# Reading mutations in a minibinder against a glyoxalase-family protein

The target is a glyoxalase/fosfomycin resistance/dioxygenase domain-containing protein from Rossellomorea.

Target sequence: MSVFLGVMQTNIMVTNIGAAKNWYSDVLQCKIEKDYGKTVVLSFGRGSPLGTLCLIQDKEAAGKNHSTYPVLQISRKYKGTLYDKLREKKVKVEEAPAHQSHFKFFDPDGNMLEAYSPGIYEES

Starting binder sequence: GLREELERLKREAEAEYARKKEEAKGLGSEAAAKELVESALDGMFQSYVRMAAKVRALVRASGGKPTKEQVEAHERAKDLEDEVEDLQ

This is the structural model for those sequences.
């Protein structure tokens, strides 16, 4: 059993904090919980103290390494809706078949994110 | 079993949502009423998300092969997640 309660916050380095907070608010419908100027904390719903994203300004940031990225849980129907919306908005999205449980997409700085609607395990 | 548990959870979640909607009608602030309803919807959504996660955990505990009942319960929970999102 871990002494950790969970992942509270994931940090995302962005080159322009003002543009990024607007992009995340507009595209992902995040709520700005706190704006510290060069650091902005985002949430996905009221009363949910865990699972925030934290935008941190770093003018030298380049999202070229995708070894670590947040996976954002979404309902099954709205995974498909989001996929179509992001493509319409010209967001960079990895192509995925409609039945796939997840897809990857990227913010303006190239930071990878994943939308995921978990399925049940398969066994034979 | 799981079907009965999920249907009970659904009834409880719907009752709580209905209670909050009625309470919101009595609030003098449009913003406060909207906030109360949105909070109730989020709670409802989280209940179904947790039920689906519980089914997935039960599958793991039994060796990773889901039973027919587990598949059906998980599918139902996912349908309920979608229905809540339709309500906003």
């Amino acid at each position: 059993m871990s002494v950790f309660l969970g992942v509270m916050q994931t940090n995302i380095m962005v080159t322009n904090i003002g543009a990024a907070k607007n992009w995340y608010s507009d595209v992902l419908q995040c709520k700005i919980e706190k704006d510290y100027g060069k650091t902005v904390v985002l949430s996905f719903g009221r009363g949910s103290p865990l699972g925030t994203l934290c935008l941190i300004q770093d003018k030298e940031a380049a999202g070229k390494n995708h070894s670590t990225y947040p996976v954002l849980q979404i309902s099954r129907k709205y995974k498909g809706t989001l996929y179509d919306k992001l493509r319409e908005k010209k967001v960079k999205v990895e192509e995925a078949p409609a039945h796939q449980s997840h897809f990857k997409f990227f913010d303006p700085d190239g930071n990878m994110l994943e939308a995921y609607s978990p399925g049940i395990y398969e066994e034979s | 079993g799981l079907r009965e548990e999920l249907e009970r959870l659904k009834r409880e979640a719907e009752a709580e949502y209905a209670r909050k909607k009625e309470e919101a009608k009595g609030l003098g602030s449009e913003a406060a009423a909207k906030e109360l309803v949105e909070s109730a919807l989020d709670g409802m959504f989280q209940s179904y998300v947790r039920m689906a996660a519980k089914v997935r955990a039960l599958v793991r505990a039994s060796g990773g092969k889901p039973t027919k009942e587990q598949v059906e319960a998980h599918e139902r929970a996912k349908d309920l997640e979608d229905e809540v999102e339709d309500l906003q």

All structures and binding effects described here are computed by a model, not measured in a laboratory.

## Design 1

What does p.Arg56Tyr + p.Pro66Ala do to the starting binder? Its Arg56, in helix 2, rests against target Pro118, and its loop residue Pro66 against target Ile120 and Tyr121.

Prediction: Binding is far worse, with no reliable pose. Both mutations may disturb the fit against the target's loop, but their effects cannot be separated. The starting binder remains the running best.

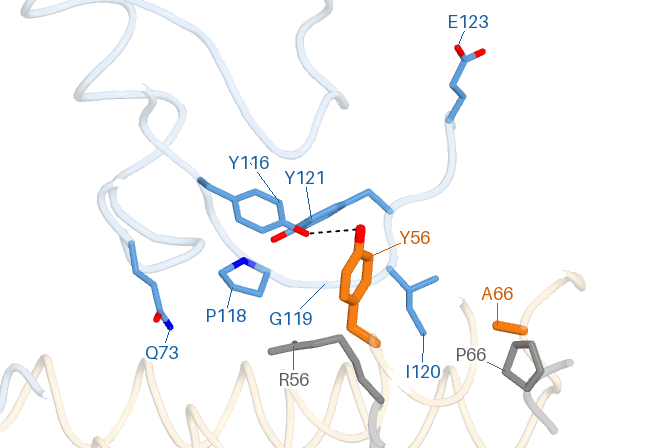
Close-up of p.Arg56Tyr + p.Pro66Ala near target Pro118, Ile120 and Tyr121, with old side chains gray, new ones orange and target residues blue. Dashes in these pictures mark polar contacts in a single prediction; the text goes by what most predictions agree on, which may be fewer bonds.

## Design 2

How does helix 3 take p.His74Phe + p.Asp82Gln? Binder His74 lies against target Gly119 and Ile120. Asp82 hydrogen-bonds to target Ser75, forms a salt bridge with Arg76, and touches Lys77 while bonding to its backbone.

Prediction: The pair is highly damaging and is dropped. The model cannot place the binder confidently. Neutral, longer glutamine may not reproduce the aspartate's network, and phenylalanine lacks histidine's polarity.

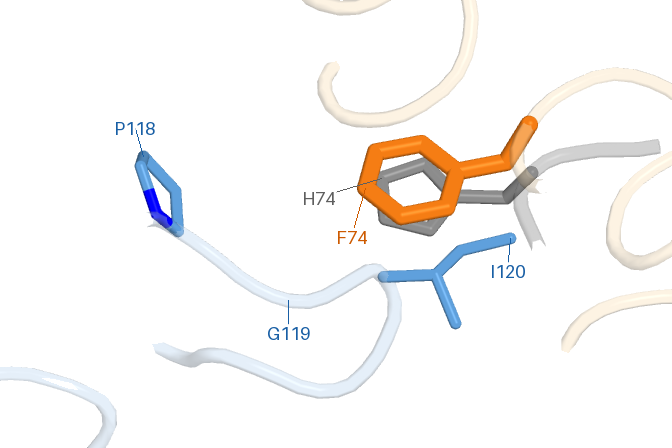
The p.His74Phe site with target Pro118, Gly119 and Ile120.

## Design 3

What follows from p.Arg60Ala + p.Asp79Met? Binder Arg60, in helix 2, has no lasting target contact, while Asp79, in helix 3, pairs with target Arg76.

Prediction: Affinity is much lower and the pose uncertain, so neither is kept. Methionine cannot balance the arginine's charge, a plausible cause.

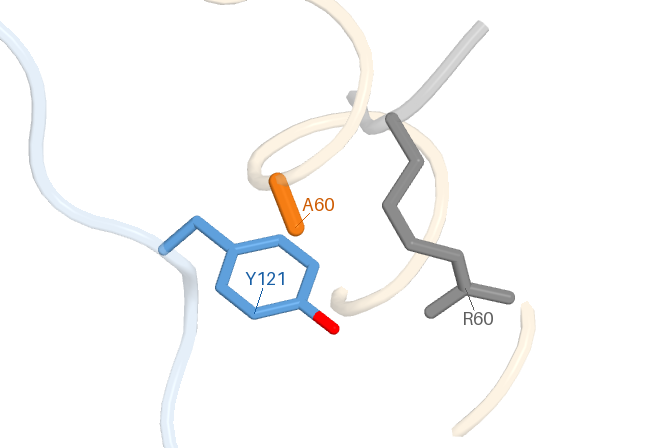
The p.Arg60Ala site with target Tyr121.

## Design 4

How does p.Gly63Lys + p.Lys78Trp fare? The binder's loop residue Gly63 makes no steady contact. Lys78, in helix 3, leans on target Arg76 and hydrogen-bonds to Ser117 and the Pro118 backbone.

Prediction: The calculation disfavors the pair, and the running best stands. Trp78 touches target Arg76 and Gly119 without those hydrogen bonds, Lys63 finds no partner, and binder Asp82 loses its bond to the target Lys77 backbone. The bulky ring may suit this polar site poorly.

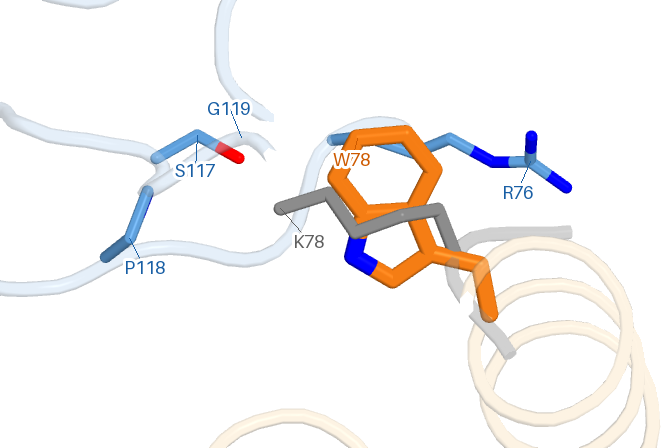
The p.Lys78Trp site with target Arg76, Ser117, Pro118 and Gly119.

## Design 5

What about p.Glu38Ile + p.Arg56Lys, both in helix 2? Binder Glu38 has no regular partner on the target, and Arg56 meets target Pro118.

Prediction: This design binds far worse and is set aside, with no dependable pose. Lysine keeps the charge but, like tyrosine, lacks the guanidinium group, which may matter here. Ile38 could also be responsible.

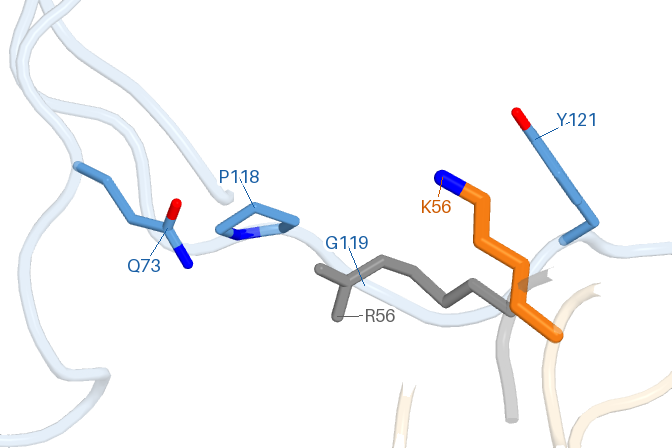
The p.Arg56Lys site with target Pro118, Gly119 and Tyr121.

## Design 6

What is the effect of p.Glu35Gln + p.Glu81Lys? Binder Glu35, in helix 2, holds no steady contact, and Glu81, in helix 3, only grazes target Ser75.

Prediction: Affinity is much lower, the placement is unreliable, and both are discarded. Contacts explain little, though a more positive binder may be unwelcome near target Arg46, Arg76 and Lys77.

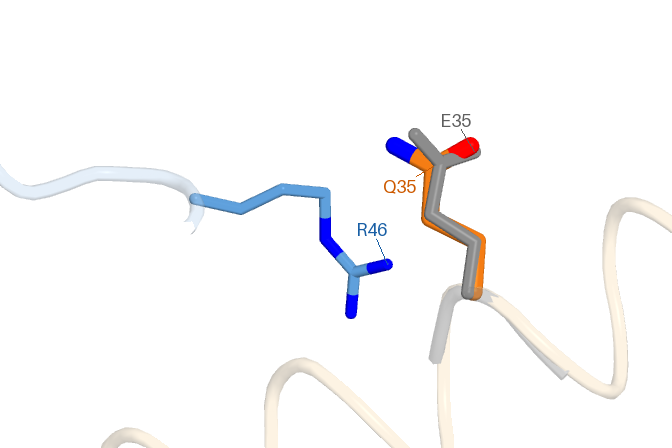
The p.Glu35Gln site with target Arg46.

## Design 7

How does helix 2 respond to p.Glu35Asp + p.Leu36Met? Neither original residue consistently touches the target.

Prediction: The pair is tolerated, with about the same affinity, and the running best is unchanged. Neither replacement gains a contact. Keeping an acid at 35 and a hydrophobic side chain at 36 probably changes little.

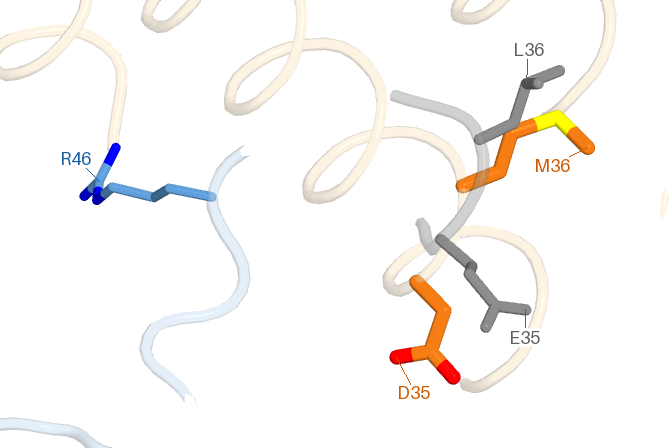
Close-up of p.Glu35Asp + p.Leu36Met with target Arg46.

## Design 8

What happens with p.Gly64Lys + p.Glu75Asn? The binder's loop residue Gly64 brushes target Glu123, and Glu75, in helix 3, forms a salt bridge with target Arg76.

Prediction: The design binds worse and is not adopted. Neither new residue holds a contact. Binder Arg56 now reaches target Ile120, but Asp82 loses its bond to the target Lys77 backbone. Lost charge pairing or loss of the flexible glycine could contribute.

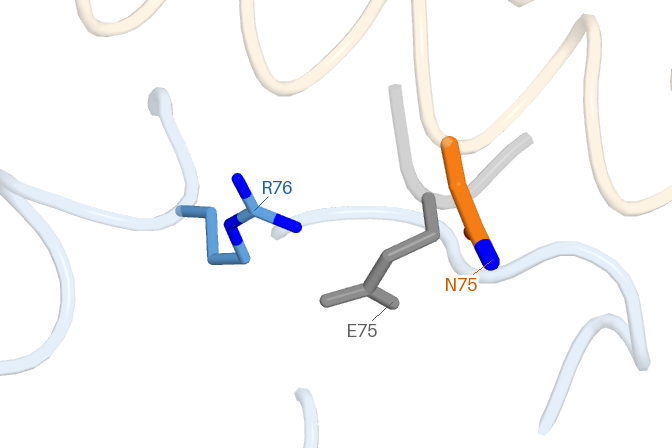
The p.Glu75Asn site with target Arg76.

## Design 9

Where does p.Glu35Val + p.Asp82Ser lead? Binder Glu35 has no stable partner, whereas Asp82 engages target Ser75, Arg76 and Lys77.

Prediction: The calculation strongly disfavors it and finds no convincing pose, so the running best stays. Serine can hydrogen-bond but may lack the reach and charge needed at 82. A second acid is also lost at 35.

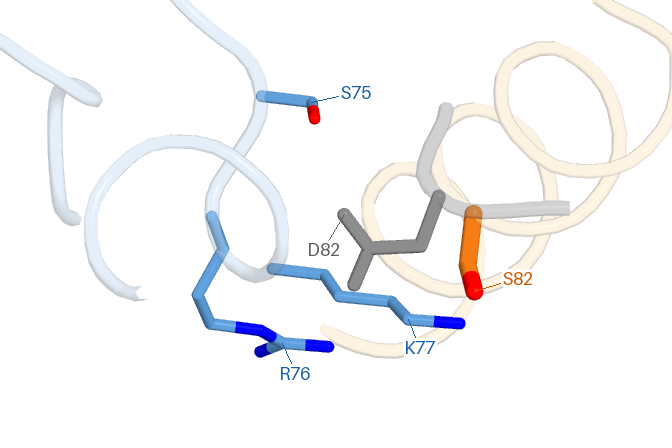
The p.Asp82Ser site with target Ser75, Arg76 and Lys77.

## Design 10

What comes of p.Leu36Gly + p.Asp79Asn? Binder Leu36 makes no lasting target contact, and Asp79 is salt-bridged to target Arg76.

Prediction: Binding is far worse and the pose unresolved, so both are left behind. Asparagine keeps aspartate's shape but, like methionine, removes its charge. Glycine may also destabilize helix 2.

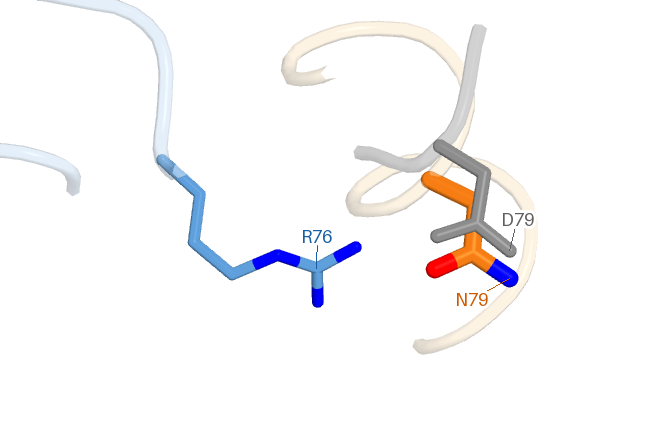
The p.Asp79Asn site with target Arg76.

## Design 11

How does p.Gln70Leu + p.Asp82Val in helix 3 compare? Binder Gln70 skims target Ile120, and Asp82 sits against the target's Ser75–Lys77 stretch.

Prediction: The pair is severely damaging and is rejected, with no trustworthy pose. Valine's side chain cannot hydrogen-bond. Every replacement of Asp82 has accompanied a large drop, though always alongside another mutation.

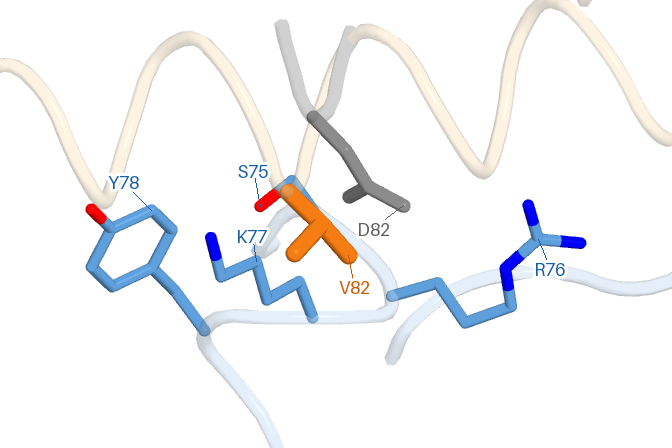
The p.Asp82Val site with target Ser75, Arg76, Lys77 and Tyr78.

## Design 12

What does p.Gly63Ala + p.Gln70Leu do? Binder Gly63 has no persistent target contact, and Gln70 lightly touches target Ile120.

Prediction: Affinity is much lower, the pose is doubtful, and the starting binder remains the running best. Contacts do not explain this. Leu70 also appears in design 11, so that drop cannot be assigned to Val82 alone.

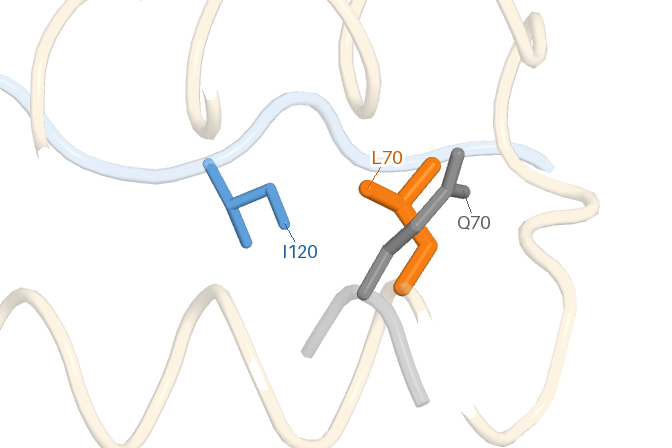
The p.Gln70Leu site with target Ile120.

## Design 13

What results from p.Gln46Met + p.Lys78Gln? Binder Gln46, in helix 2, lacks a steady contact, while Lys78 meets target Arg76, Ser117 and Pro118.

Prediction: Affinity is higher, and this becomes the running best. Gln78 rests against target Arg76 and makes a backbone hydrogen bond with it, while Met46 has no steady partner. Binder Glu85 gains contact with target Lys77 as Asp82 loses its hold there. Removing a positive charge beside target Arg76 while retaining a slender polar side chain may help, although Met46 could contribute.

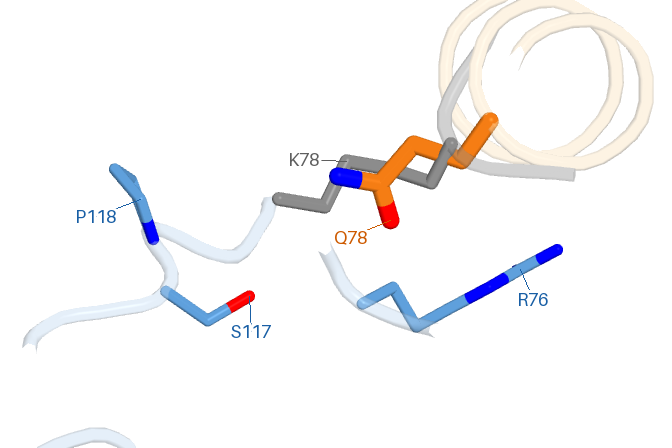
The p.Lys78Gln site with target Arg76, Ser117 and Pro118.

## Design 14

What does p.Phe45Leu + p.Glu85Leu do to the running best? Binder Phe45, in helix 2, contacts target Arg46 and Ser75. Glu85, in helix 3, hydrogen-bonds to target Ser75 and lies against Lys77 and Tyr78.

Prediction: The pair is advantageous and joins Met46 and Gln78 in the running best. Leu45 only grazes target Arg46, and Leu85 sits against target Tyr78. Binder Gln78 trades its bond with target Arg76 for one to the Pro118 backbone. Binder Asp82 bonds to target Ser75 and the Lys77 backbone, though both it and binder Glu75 lose their salt bridges to target Arg76. Leucine against an aromatic ring, together with the rearranged hydrogen bonds, may outweigh those losses.

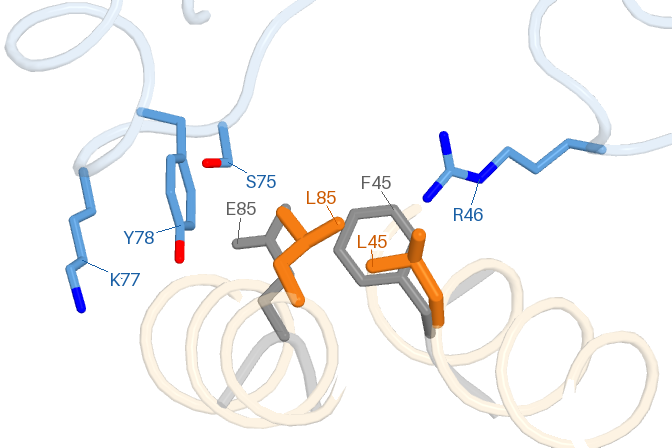
Close-up of p.Phe45Leu + p.Glu85Leu with target Arg46, Ser75, Lys77 and Tyr78.

## Design 15

How does p.His74Ile + p.Gln88Tyr turn out? Binder His74 lies against target Gly119 and Ile120, and the terminal Gln88 brushes target Arg46.

Prediction: It binds far worse and is not kept. Ile74 retains only target Ile120, and Tyr88 still just brushes target Arg46. Binder Arg56 gains bonds to the target Pro118 and Gly119 backbones, and binder Arg60 pairs with target Glu122. However, binder Val59 leaves target Ile120, and binder Asp82 loses its hydrogen bonds. Replacing histidine may unsettle the fit along the helix.

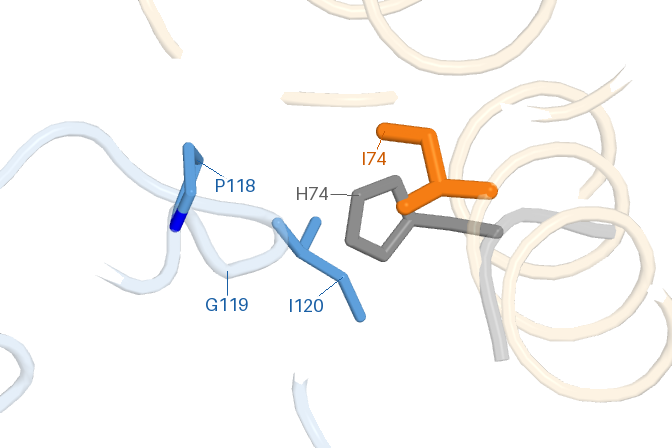
The p.His74Ile site with target Pro118, Gly119 and Ile120.

## Design 16

What follows from p.Gln78Val + p.Glu81Ser? Binder Gln78 hydrogen-bonds to the target Pro118 backbone, and Glu81 grazes target Ser75.

Prediction: Affinity is lower, so the running best stands. Val78 leans on target Arg76 without that bond, and Ser81 has no steady contact. Binder Glu75 regains its salt bridge to target Arg76, but binder Asp82 loses its bond to the target Lys77 backbone. As with tryptophan, the missing hydrogen bond at 78 is a plausible cause.

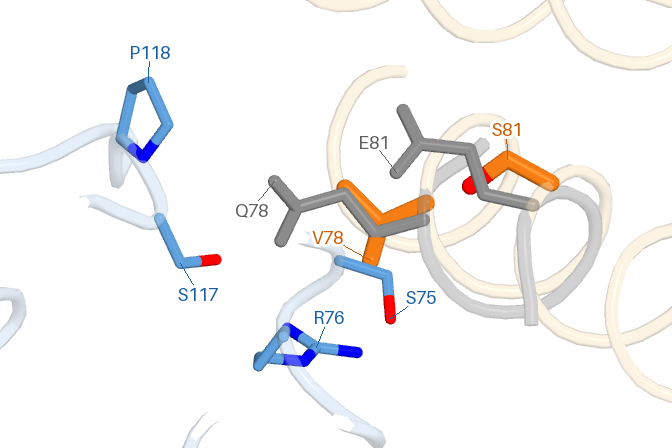
Close-up of p.Gln78Val + p.Glu81Ser with target Ser75, Arg76, Ser117 and Pro118.

## What the predictions favor

The overall best is design 14, carrying p.Phe45Leu + p.Gln46Met + p.Lys78Gln + p.Glu85Leu. It is predicted to bind far better than the start, with a confidently modelled interface.

Final binder sequence: GLREELERLKREAEAEYARKKEEAKGLGSEAAAKELVESALDGMLMSYVRMAAKVRALVRASGGKPTKEQVEAHERAQDLEDEVLDLQ

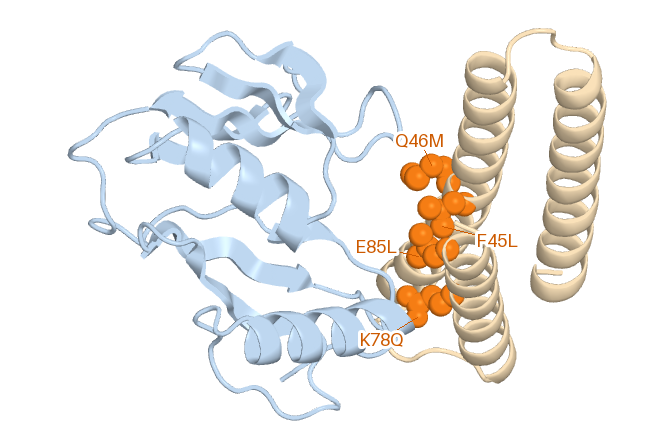
The final complex, with the target pale blue, the binder pale orange and side chains that differ from the start as orange spheres.

Along the target's Ser75–Tyr78 stretch, the predictions favor acids at binder positions 79, 82 and 86. Asp79 pairs with target Arg76, Asp82 bonds to target Ser75 and the Lys77 backbone, and Asp86 engages target Lys77 and Tyr78. Hydrophobic Leu85 fits beside that tyrosine.

At the target's Pro118–Tyr121 loop, the favored arrangement is close packing by binder Arg56, Val59, Pro66 and His74, with a neutral hydrogen-bond donor, glutamine, at 78. In helix 2, the final model also pairs Asp42 with target Arg46 and sets Met46 against target Leu50, with leucine at 45.

The calculations advise against neutralizing binder Asp79 or Asp82, replacing Arg56 or His74, or placing tryptophan or valine at 78 or leucine at 70. Because mutations always come in pairs, these preferences are inferences, and the roles of the unmutated Asp42, Val59 and Asp86 rest on modelled contacts alone.